The starting design was an antibody Fv modelled against a WYL domain-containing protein from the Bacteroidota/Chlorobiota group, with both its heavy and light chains on the target.

Target sequence: MKSDILTKAIRNRNRIRFYYSTRQMVIDPYLISIDPDGRKTIYGKINNSDVVERFEFKKIYNIKVLDNENFAPRFLNAARFS

Starting design: VH: QVQLQESGPGLVKPSETLSLTCTVSGGSIRSRNVYWGWIRQPPGKGLEWIGSIYYNKKTYYNPSLKSRVTISVDTSKNQFSLKMNSMTAADTAVYYCARRKIVIKKKKKSNWLTIKVYWGQGTLVTVSS VL: QSALTQPPSVSGAPGQRVAISCTGSSADIGLDTMYHWYQQLPRTAPKLLIYGIFLRPSGVPDRFSGSQSGTSASLVITGLQPEDEADYFCQSEDFSTGISVFGTGTKVTVL

Predicted starting complex, target first:
């Protein structure tokens, strides 16, 4: 299940690789939440940047967990990404 | 600065209906990135989530309370409300309203995830004859 | 609906490390669940400490951290301070159903 894969990656602080539209993305996944319109949304930091983005759950496909690439705990503080 | 204040009767008779109102100041109840909730805490005990409502009136309820709870919004008064039917002594608690905000804030070359949860001061509701 | 299980109390001396567990049964926890942590000082409303397992909001000291293993979430306080004496609650949020459940609460005592 896509939901289970993403939730486990967040718990284990694993980077993930997936396709979103025509683009391949690598992110540090931080949070899954439901938005006010009822859409599941993934928040994560884009690899090699200080940019956090939101991704619509339904548009994510071909998820690969990069379990040899844990992101560091210092990225746990939302206020410290800038 | 956003503030939340609960208001309503401090005493309710058994079998009657509780009505509480949460007044929002320093911000709009129609904010799209915000989730509004009711939580209660019996004296000396833990927290219990009652239910939540979004700006678009989508509502979620604790399944164990759902049959007797209604949460609603009055945008003209910048308020949201709790009704709870068939009150008993077990419903004696401090009742809190709460606000949760999740946004991405942008700065020049970066951005960050901002997460804030505000609670009202709470209001004690006693159910007694 | 069952509350999430937490130890009733934990204690530590100033400067020590304490950990608080938060456990739900697999029947009570869906696949689509995030965990949050709150601190409640005496006679005050709760305050958010940790959101979404490990995220720390601005203004929360970095001695507070969260994690999860299996169906058990944990809050860790390192460098324990006298002002950390409070009640601590976990909360699960199911992001498919919108249903939320609080833990039973843990009193932290600073010796």
């Amino acid at each position: 299940m896509k939901s289970d894969i993403l939730t486990k990656a967040i718990r284990n602080r694993n980077r993930i690789r997936f396709y979103y539209s025509t683009r391949q993305m690598v992110i540090d996944p931080y949070l899954i939440s439901i938005d006010p319109d009822g859409r599941k949304t993934i928040y994560g930091k884009i690899n090699n940047s200080d940019v956090v983005e939101r991704f619509e759950f339904k548009k994510i496909y071909n998820i690969k967990v990069l379990d040899n690439e844990n992101f560091a705990p210092r990225f746990l503080n939302a206020a410290r990404f800038s | 600065q956003v503030q939340l204040q609960e208001s309503g009767p401090g005493l309710v008779k058994p079998s009657e209906t509780l009505s509480l109102t949460c007044t929002v100041s320093g911000g709009s109840i129609r904010s799209r990135n915000v989730y509004w909730g009711w939580i209660r805490q019996p004296p000396g005990k833990g927290l219990e989530w009652i239910g939540s409502i979004y700006y678009n009136k989508k509502t979620y309820y604790n399944p164990s309370l759902k049959s007797r709870v209604t949460i609603s919004v009055d945008t003209s008064k910048n308020q949201f409300s709790l009704k709870m039917n068939s009150m008993t002594a077990a419903d004696t608690a401090v009742y809190y309203c709460a606000r949760r905000k999740i946004v991405i804030k942008k700065k020049k070359k970066s951005n960050w995830l901002t997460i804030k949860v505000y609670w009202g001061q709470g209001t004690l509701v006693t159910v007694s004859s | 609906q069952s509350a999430l299980t937490q130890p009733p109390s934990v204690s530590g001396a100033p400067g020590q490390r304490v950990a608080i567990s938060c456990t739900g049964s697999s029947a009570d926890i869906g696949l689509d669940t995030m965990y949050h942590w709150y601190q409640q000082l005496p006679r005050t409303a709760p305050k958010l400490l940790i959101y979404g397992i490990f995220l720390r909001p601005s203004g929360v000291p970095d001695r507070f951290s969260g994690s999860q293993s299996g169906t058990s979430a944990s809050l860790v306080i390192t460098g324990l301070q006298p002002e950390d004496e409070a009640d601590y609650f976990c909360q699960s949020e199911d992001f498919s159903t919108g249903i939320s459940v609080f833990g039973t609460g843990t009193k932290v005592t600073v010796l």

Heavy CDR-H2 lay against the target loop around P36 and D37, while CDR-H3 covered the strands bearing target Y43 and V51 to R54. The light chain set nonpolar side chains against target Y30 to S33, and light D32 formed a salt bridge with target K40. Numbering here runs sequentially along each chain rather than by an antibody scheme. Nothing was measured experimentally; all structures and binding effects were computational predictions.

Each mutant was compared with its parent, the best design up to that point. Heavy N111S, in CDR-H3, was computed to be favorable. Asparagine had rested against target V51 and V52, hydrogen bonding to the backbones of D50 and V52. Serine gave up the packing but kept those bonds and added a main-chain bond to target V52. The smaller side chain probably let the two backbones pair more closely. This mutant became the parent.

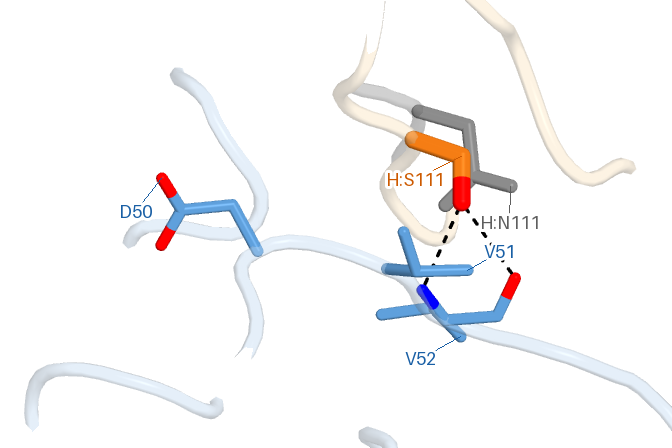
Heavy N111S beside target D50, V51 and V52, with the old side chain gray, the new one orange and target residues blue. Only one of the repeated predictions is pictured each time, with dashes for its possible hydrogen bonds; the discussion ignores those that don't recur across predictions.

With light I53N, in CDR-L2, predicted affinity was lower. Isoleucine had lain against target R11, whose long side chain offers some nonpolar surface, whereas asparagine only grazed target I10. The cost may have come from the lost packing or from a poor fit of the amide itself.

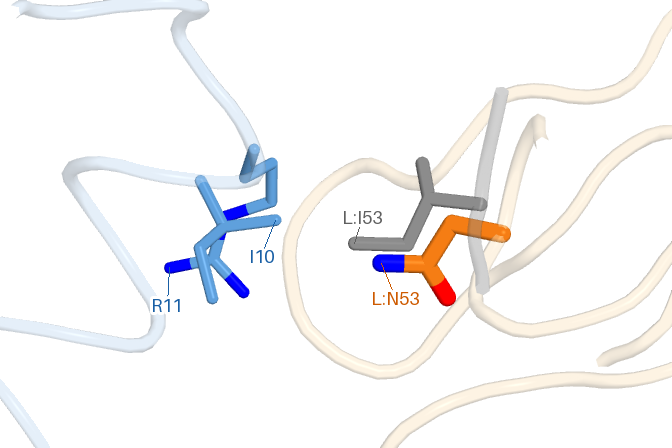
Light I53N with target I10 and R11.

The mutant combining heavy Y60F and heavy L113F was a poorer predicted binder. Heavy position 60, in CDR-H2, hardly reached the target with either ring. In CDR-H3, heavy F113 kept leucine's contact with target Y43 and extended to Y30 and V52, but heavy I104 lost its own contact with that valine. The larger ring may have crowded its neighbor, although neither mutation was tested alone.

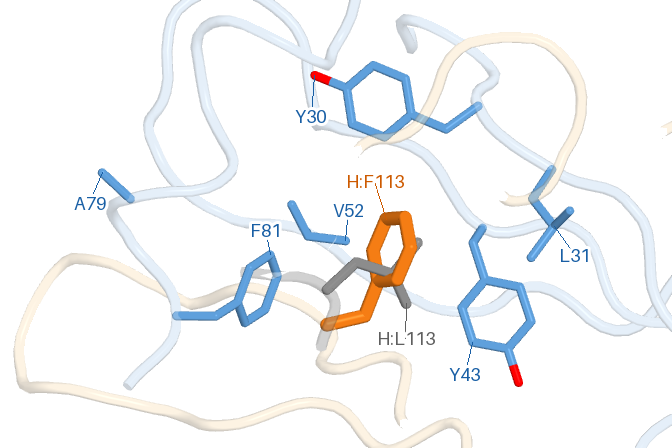
Heavy L113F among target residues including Y30, Y43 and V52.

Heavy Y55S together with heavy S111H was computed to be strongly unfavorable. In the parent, heavy Y55 had leaned on target P36 and heavy S111 had paired with the target backbone. The mutant could not be placed reliably, so its contacts were unknown. Either removing a ring from the proline or adding one beside the paired strand could have been responsible.

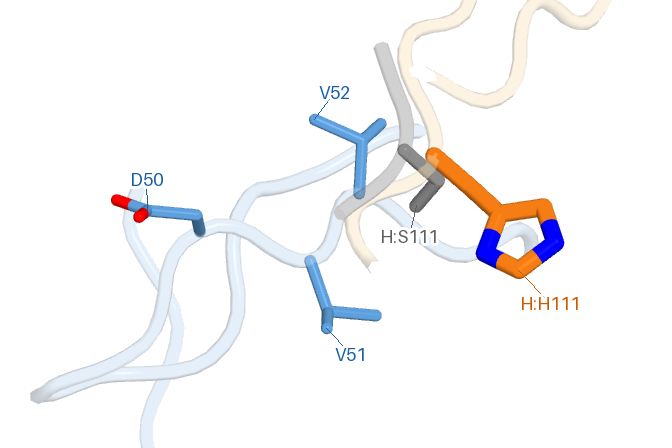
Heavy S111H overlaid on the parent's pose, near target D50, V51 and V52.

When heavy S111Y was paired with light D32A, predicted affinity was much lower. Light D32, in CDR-L1, had supplied a hydrogen bond to target S3 and the salt bridge to K40, neither of which an alanine side chain can make. Tyrosine meanwhile added bulk where serine had bonded to the target strand. No dependable pose emerged to show which change mattered more.

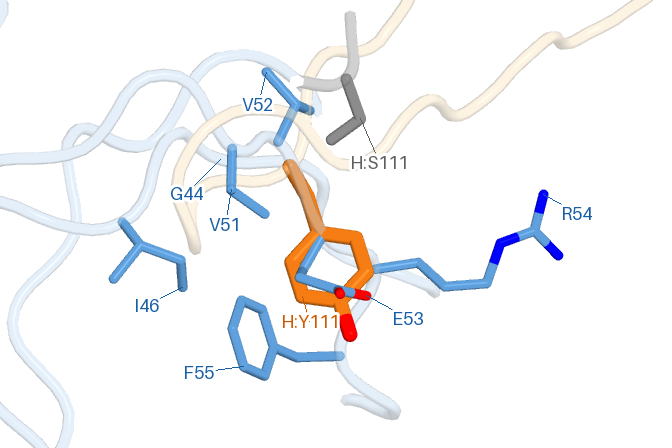
Heavy S111Y superimposed on the parent's pose, with target V51 to F55.

Heavy L113P with light F95Y gave a far poorer predicted binder. Proline still touched target Y43 and also reached V52. In CDR-L3, tyrosine retained the contacts with target I32, S33 and K40 and added hydrogen bonds to T7 and the S3 backbone. However, heavy I104 came away from target V52, E53 and R54. Proline restricts the backbone and may have reshaped CDR-H3, though the pair left the blame unresolved.

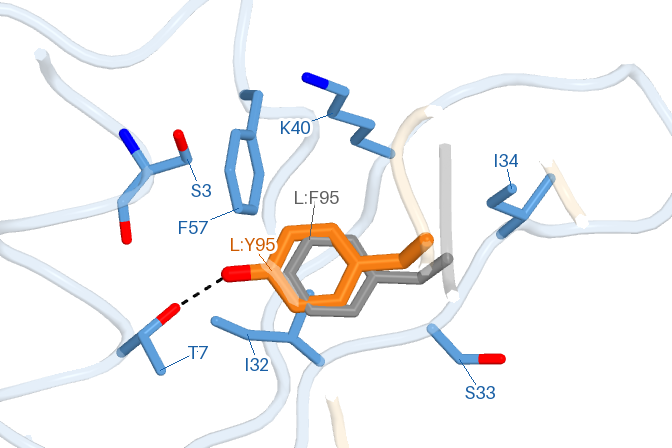
Light F95Y with target S3, T7, I32 to I34, K40 and F57.

Light F95Q left predicted affinity about the same. Glutamine preserved the packing against target I32 and S33, lost that against K40, and hydrogen bonded to the backbone of I34. The polar bond plausibly made up for the missing ring. The mutation was not carried forward.

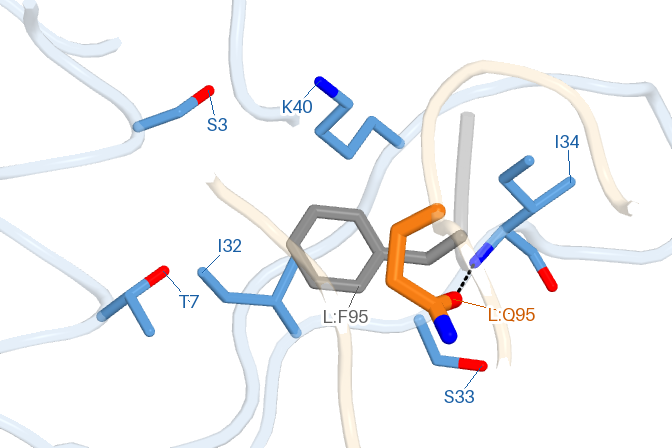
Light F95Q beside target I32, S33, I34 and K40.

The combination of heavy Y60L and heavy I102W was computed to be highly unfavorable. Heavy I102, in CDR-H3, had spanned target L31 and Y43, but tryptophan met only the leucine. Heavy L60 lost tyrosine's faint contacts with target I34 and G38, and heavy N56 lost its bond to the target P36 backbone. A poor fit of the large indole was a reasonable explanation, but it was not isolated.

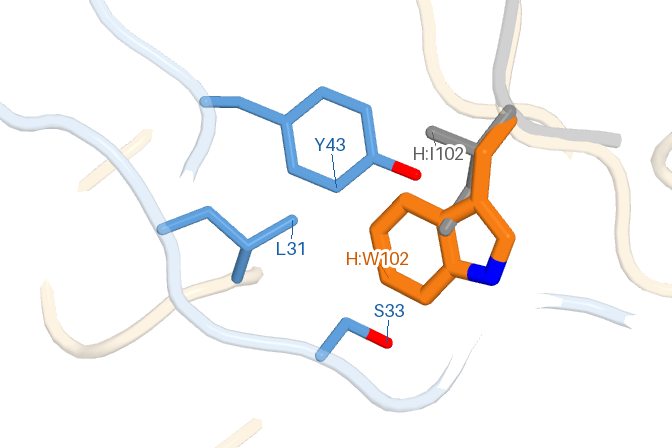
Heavy I102W with target L31, S33 and Y43.

For heavy N56F plus heavy I104R, predicted affinity was lower. Phenylalanine could not replace asparagine's hydrogen bond to the target P36 backbone and found no lasting contact. Arginine formed a salt bridge with target E53 but abandoned isoleucine's packing against Y43, V52 and R54. The new charge pair apparently did not repay the combined losses.

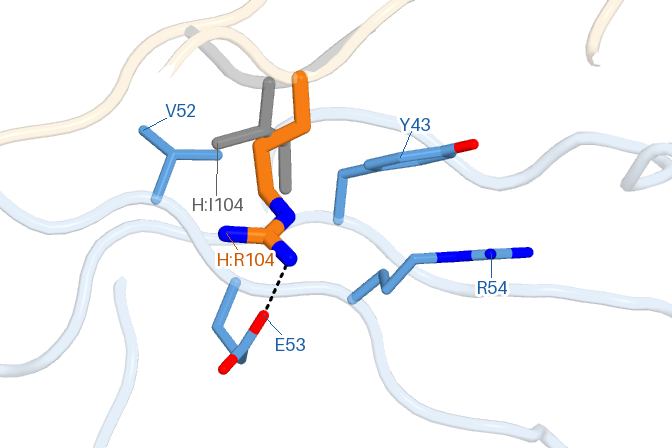
Heavy I104R facing target Y43, V52, E53 and R54.

Heavy I102V made a poorer predicted binder. Valine, one carbon smaller, still touched target L31 and Y43, but elsewhere heavy Y55 left target P36 and light L31 left target D4. The shorter side chain may have filled its site less completely and changed how the Fv was seated.

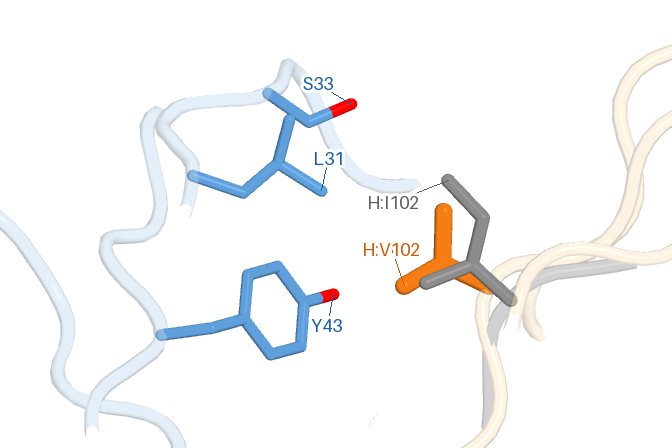
Heavy I102V next to target L31, S33 and Y43.

Heavy Y54A with light I53T was computed to be roughly neutral. Alanine kept the contact with target P36 but not D35, and threonine lost the one with target R11. Meanwhile heavy Y35 gained hydrogen bonds to the backbones of target I34 and D35 and settled against the latter, perhaps offsetting those losses. The parent was retained.

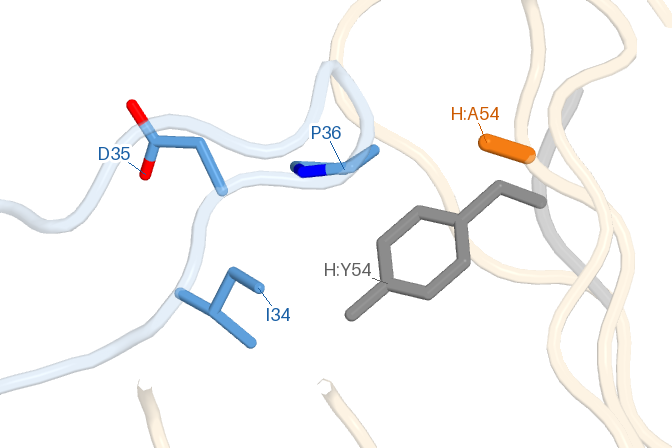
Heavy Y54A beside target I34, D35 and P36.

Predicted affinity was far lower for heavy I104M. Methionine maintained the contacts with target Y43, V52 and E53, losing only R54, which hardly explained so large an effect. Isoleucine branches close to the backbone and is less flexible, so it may have held the loop in a better shape.

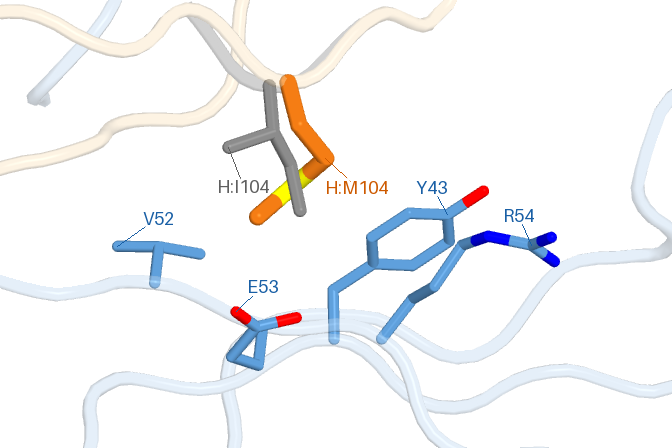
Heavy I104M with target Y43, V52, E53 and R54.

The mutant carrying heavy S111K and light S96W was a much poorer predicted binder. Both serines had made hydrogen bonds, heavy S111 to the backbones of target D50 and V52, and light S96, in CDR-L3, to target K40. The larger replacements may not have fitted, but the modelled pose was too uncertain to reveal new contacts or separate their effects.

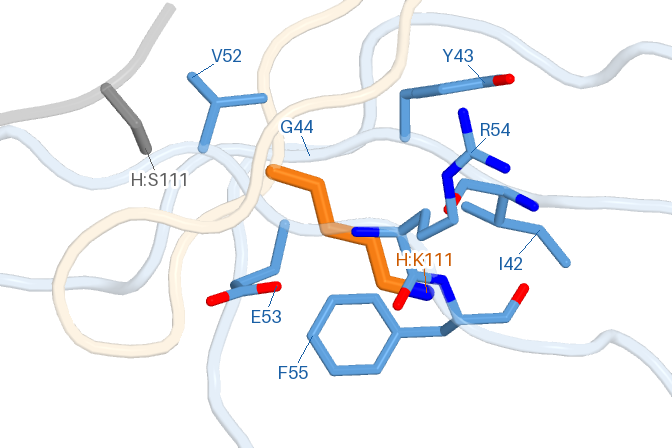
Heavy S111K placed on the parent's pose, near target Y43 and V52 to F55.

On its own, heavy S111Y was computed to be strongly unfavorable. Tyrosine rested against target D50, but the backbone bonds to D50 and V52 were gone. The pose shifted, taking heavy Y55 and N56 off target P36 and heavy I104 off target E53. This mutation therefore needed no help from light D32A to do harm, and it supported the inference that backbone pairing here suited a small residue.

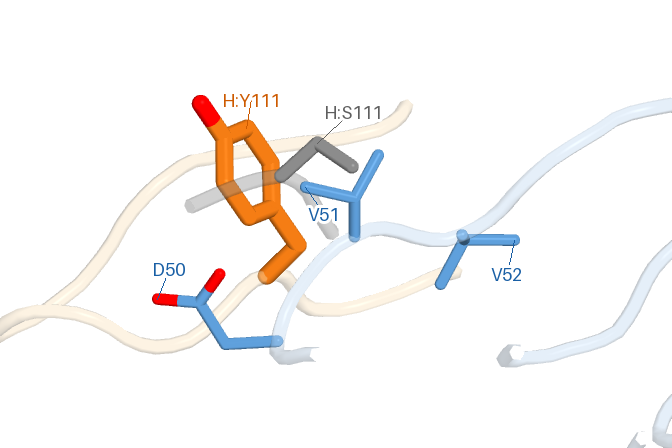
Heavy S111Y beside target D50, V51 and V52.

With heavy K58R and light L31A together, predicted affinity was higher. In CDR-H2, lysine had only brushed target P36 and G38. Arginine lay against target D37 and G38 and hydrogen bonded to the backbones of P36 and D37, a role suited to its flat, donor-rich guanidinium group. In CDR-L1, alanine preserved leucine's contact with target D4 and its backbone bond to T7, while light M34 gained packing against target I32. The contacts suggested arginine as the main contributor, but no single mutant confirmed it. Both mutations passed into the new parent.

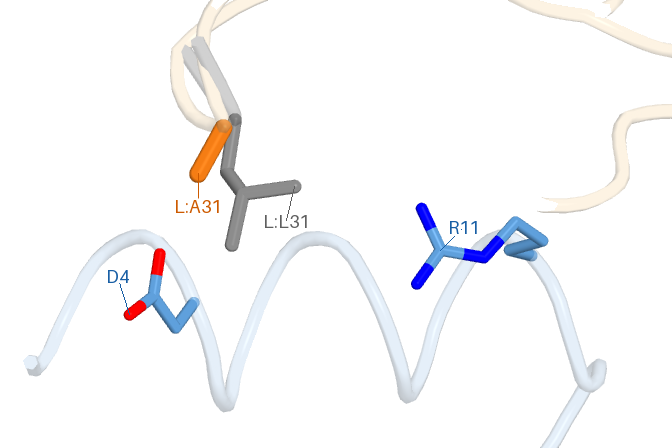
Light L31A with target D4 and R11.

Heavy V103G plus heavy W112S, both in CDR-H3, gave neither a better nor a poorer predicted binder. Heavy position 103 had no persistent target contact before or after. Serine traded tryptophan's packing against target A78 for a hydrogen bond to N77, and heavy L113 and T114 picked up target Y30 and N77, respectively. The exchanges seemed to balance, and the pair was not kept.

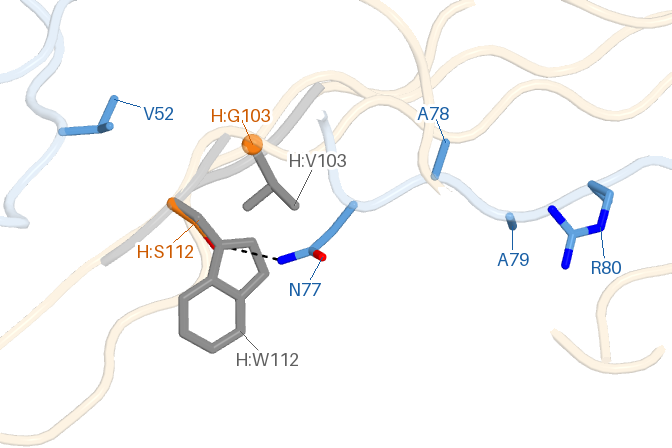
Heavy W112S and heavy V103G with target V52 and N77 to R80.

Heavy W112S alone left predicted affinity essentially unchanged. The contact with target A78 disappeared and serine only skimmed V52 and N77, while the light chain gained contacts with target A79 and F81. The large ring thus appeared dispensable, but removing it brought no advantage and the parent stood.

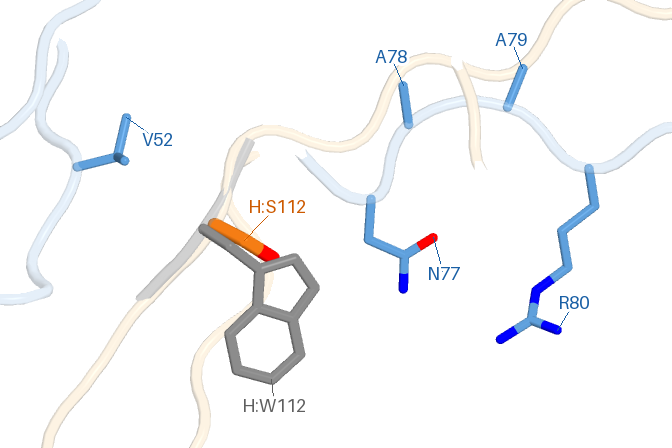
Heavy W112S near target V52 and N77 to R80.

The best design overall carried heavy N111S, heavy K58R and light L31A. It was a far better predicted binder than the starting design, and its interface was modelled with confidence.

Final design: VH: QVQLQESGPGLVKPSETLSLTCTVSGGSIRSRNVYWGWIRQPPGKGLEWIGSIYYNKRTYYNPSLKSRVTISVDTSKNQFSLKMNSMTAADTAVYYCARRKIVIKKKKKSSWLTIKVYWGQGTLVTVSS VL: QSALTQPPSVSGAPGQRVAISCTGSSADIGADTMYHWYQQLPRTAPKLLIYGIFLRPSGVPDRFSGSQSGTSASLVITGLQPEDEADYFCQSEDFSTGISVFGTGTKVTVL

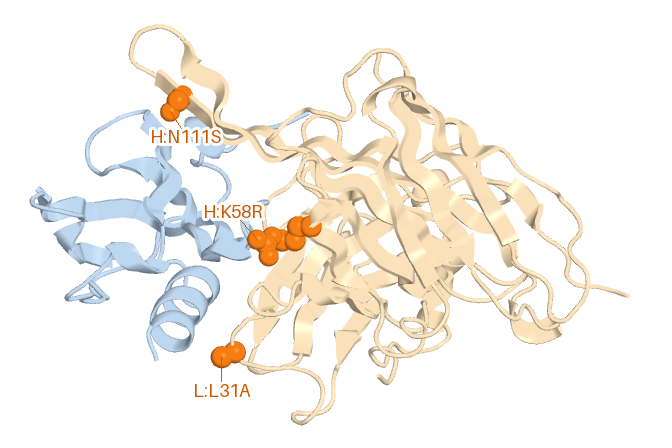
The whole final complex, with the target pale blue, the binder pale orange and the side chains of heavy S111, heavy R58 and light A31 as orange spheres.

Against this target, the predictions favored backbone hydrogen bonding supported by closely fitted nonpolar side chains. Along target D50 to V52, heavy position 111 did best as a small serine. Around target Y43, isoleucine was preferred at heavy 102 and 104, and neither mutant that replaced heavy L113 matched its parent. At target P36 to G38, the favored design offered hydrogen bond donors, heavy N56 and R58, beside the ring of heavy Y55. It also kept acidic light D32 and polar light S96 at target K40, although their individual worth was not established.

There was more freedom at light 95, which accepted glutamine, at heavy 112, which accepted serine, and, within paired mutations, at light 31 and heavy 54, which accepted alanine. The predictions argued against bulk at heavy 111, asparagine at light 53, and even conservative replacements of heavy I102 or I104. Mutants that gained new contacts while loosening the hold of CDR-H3 on the target strands were consistently poorer predicted binders.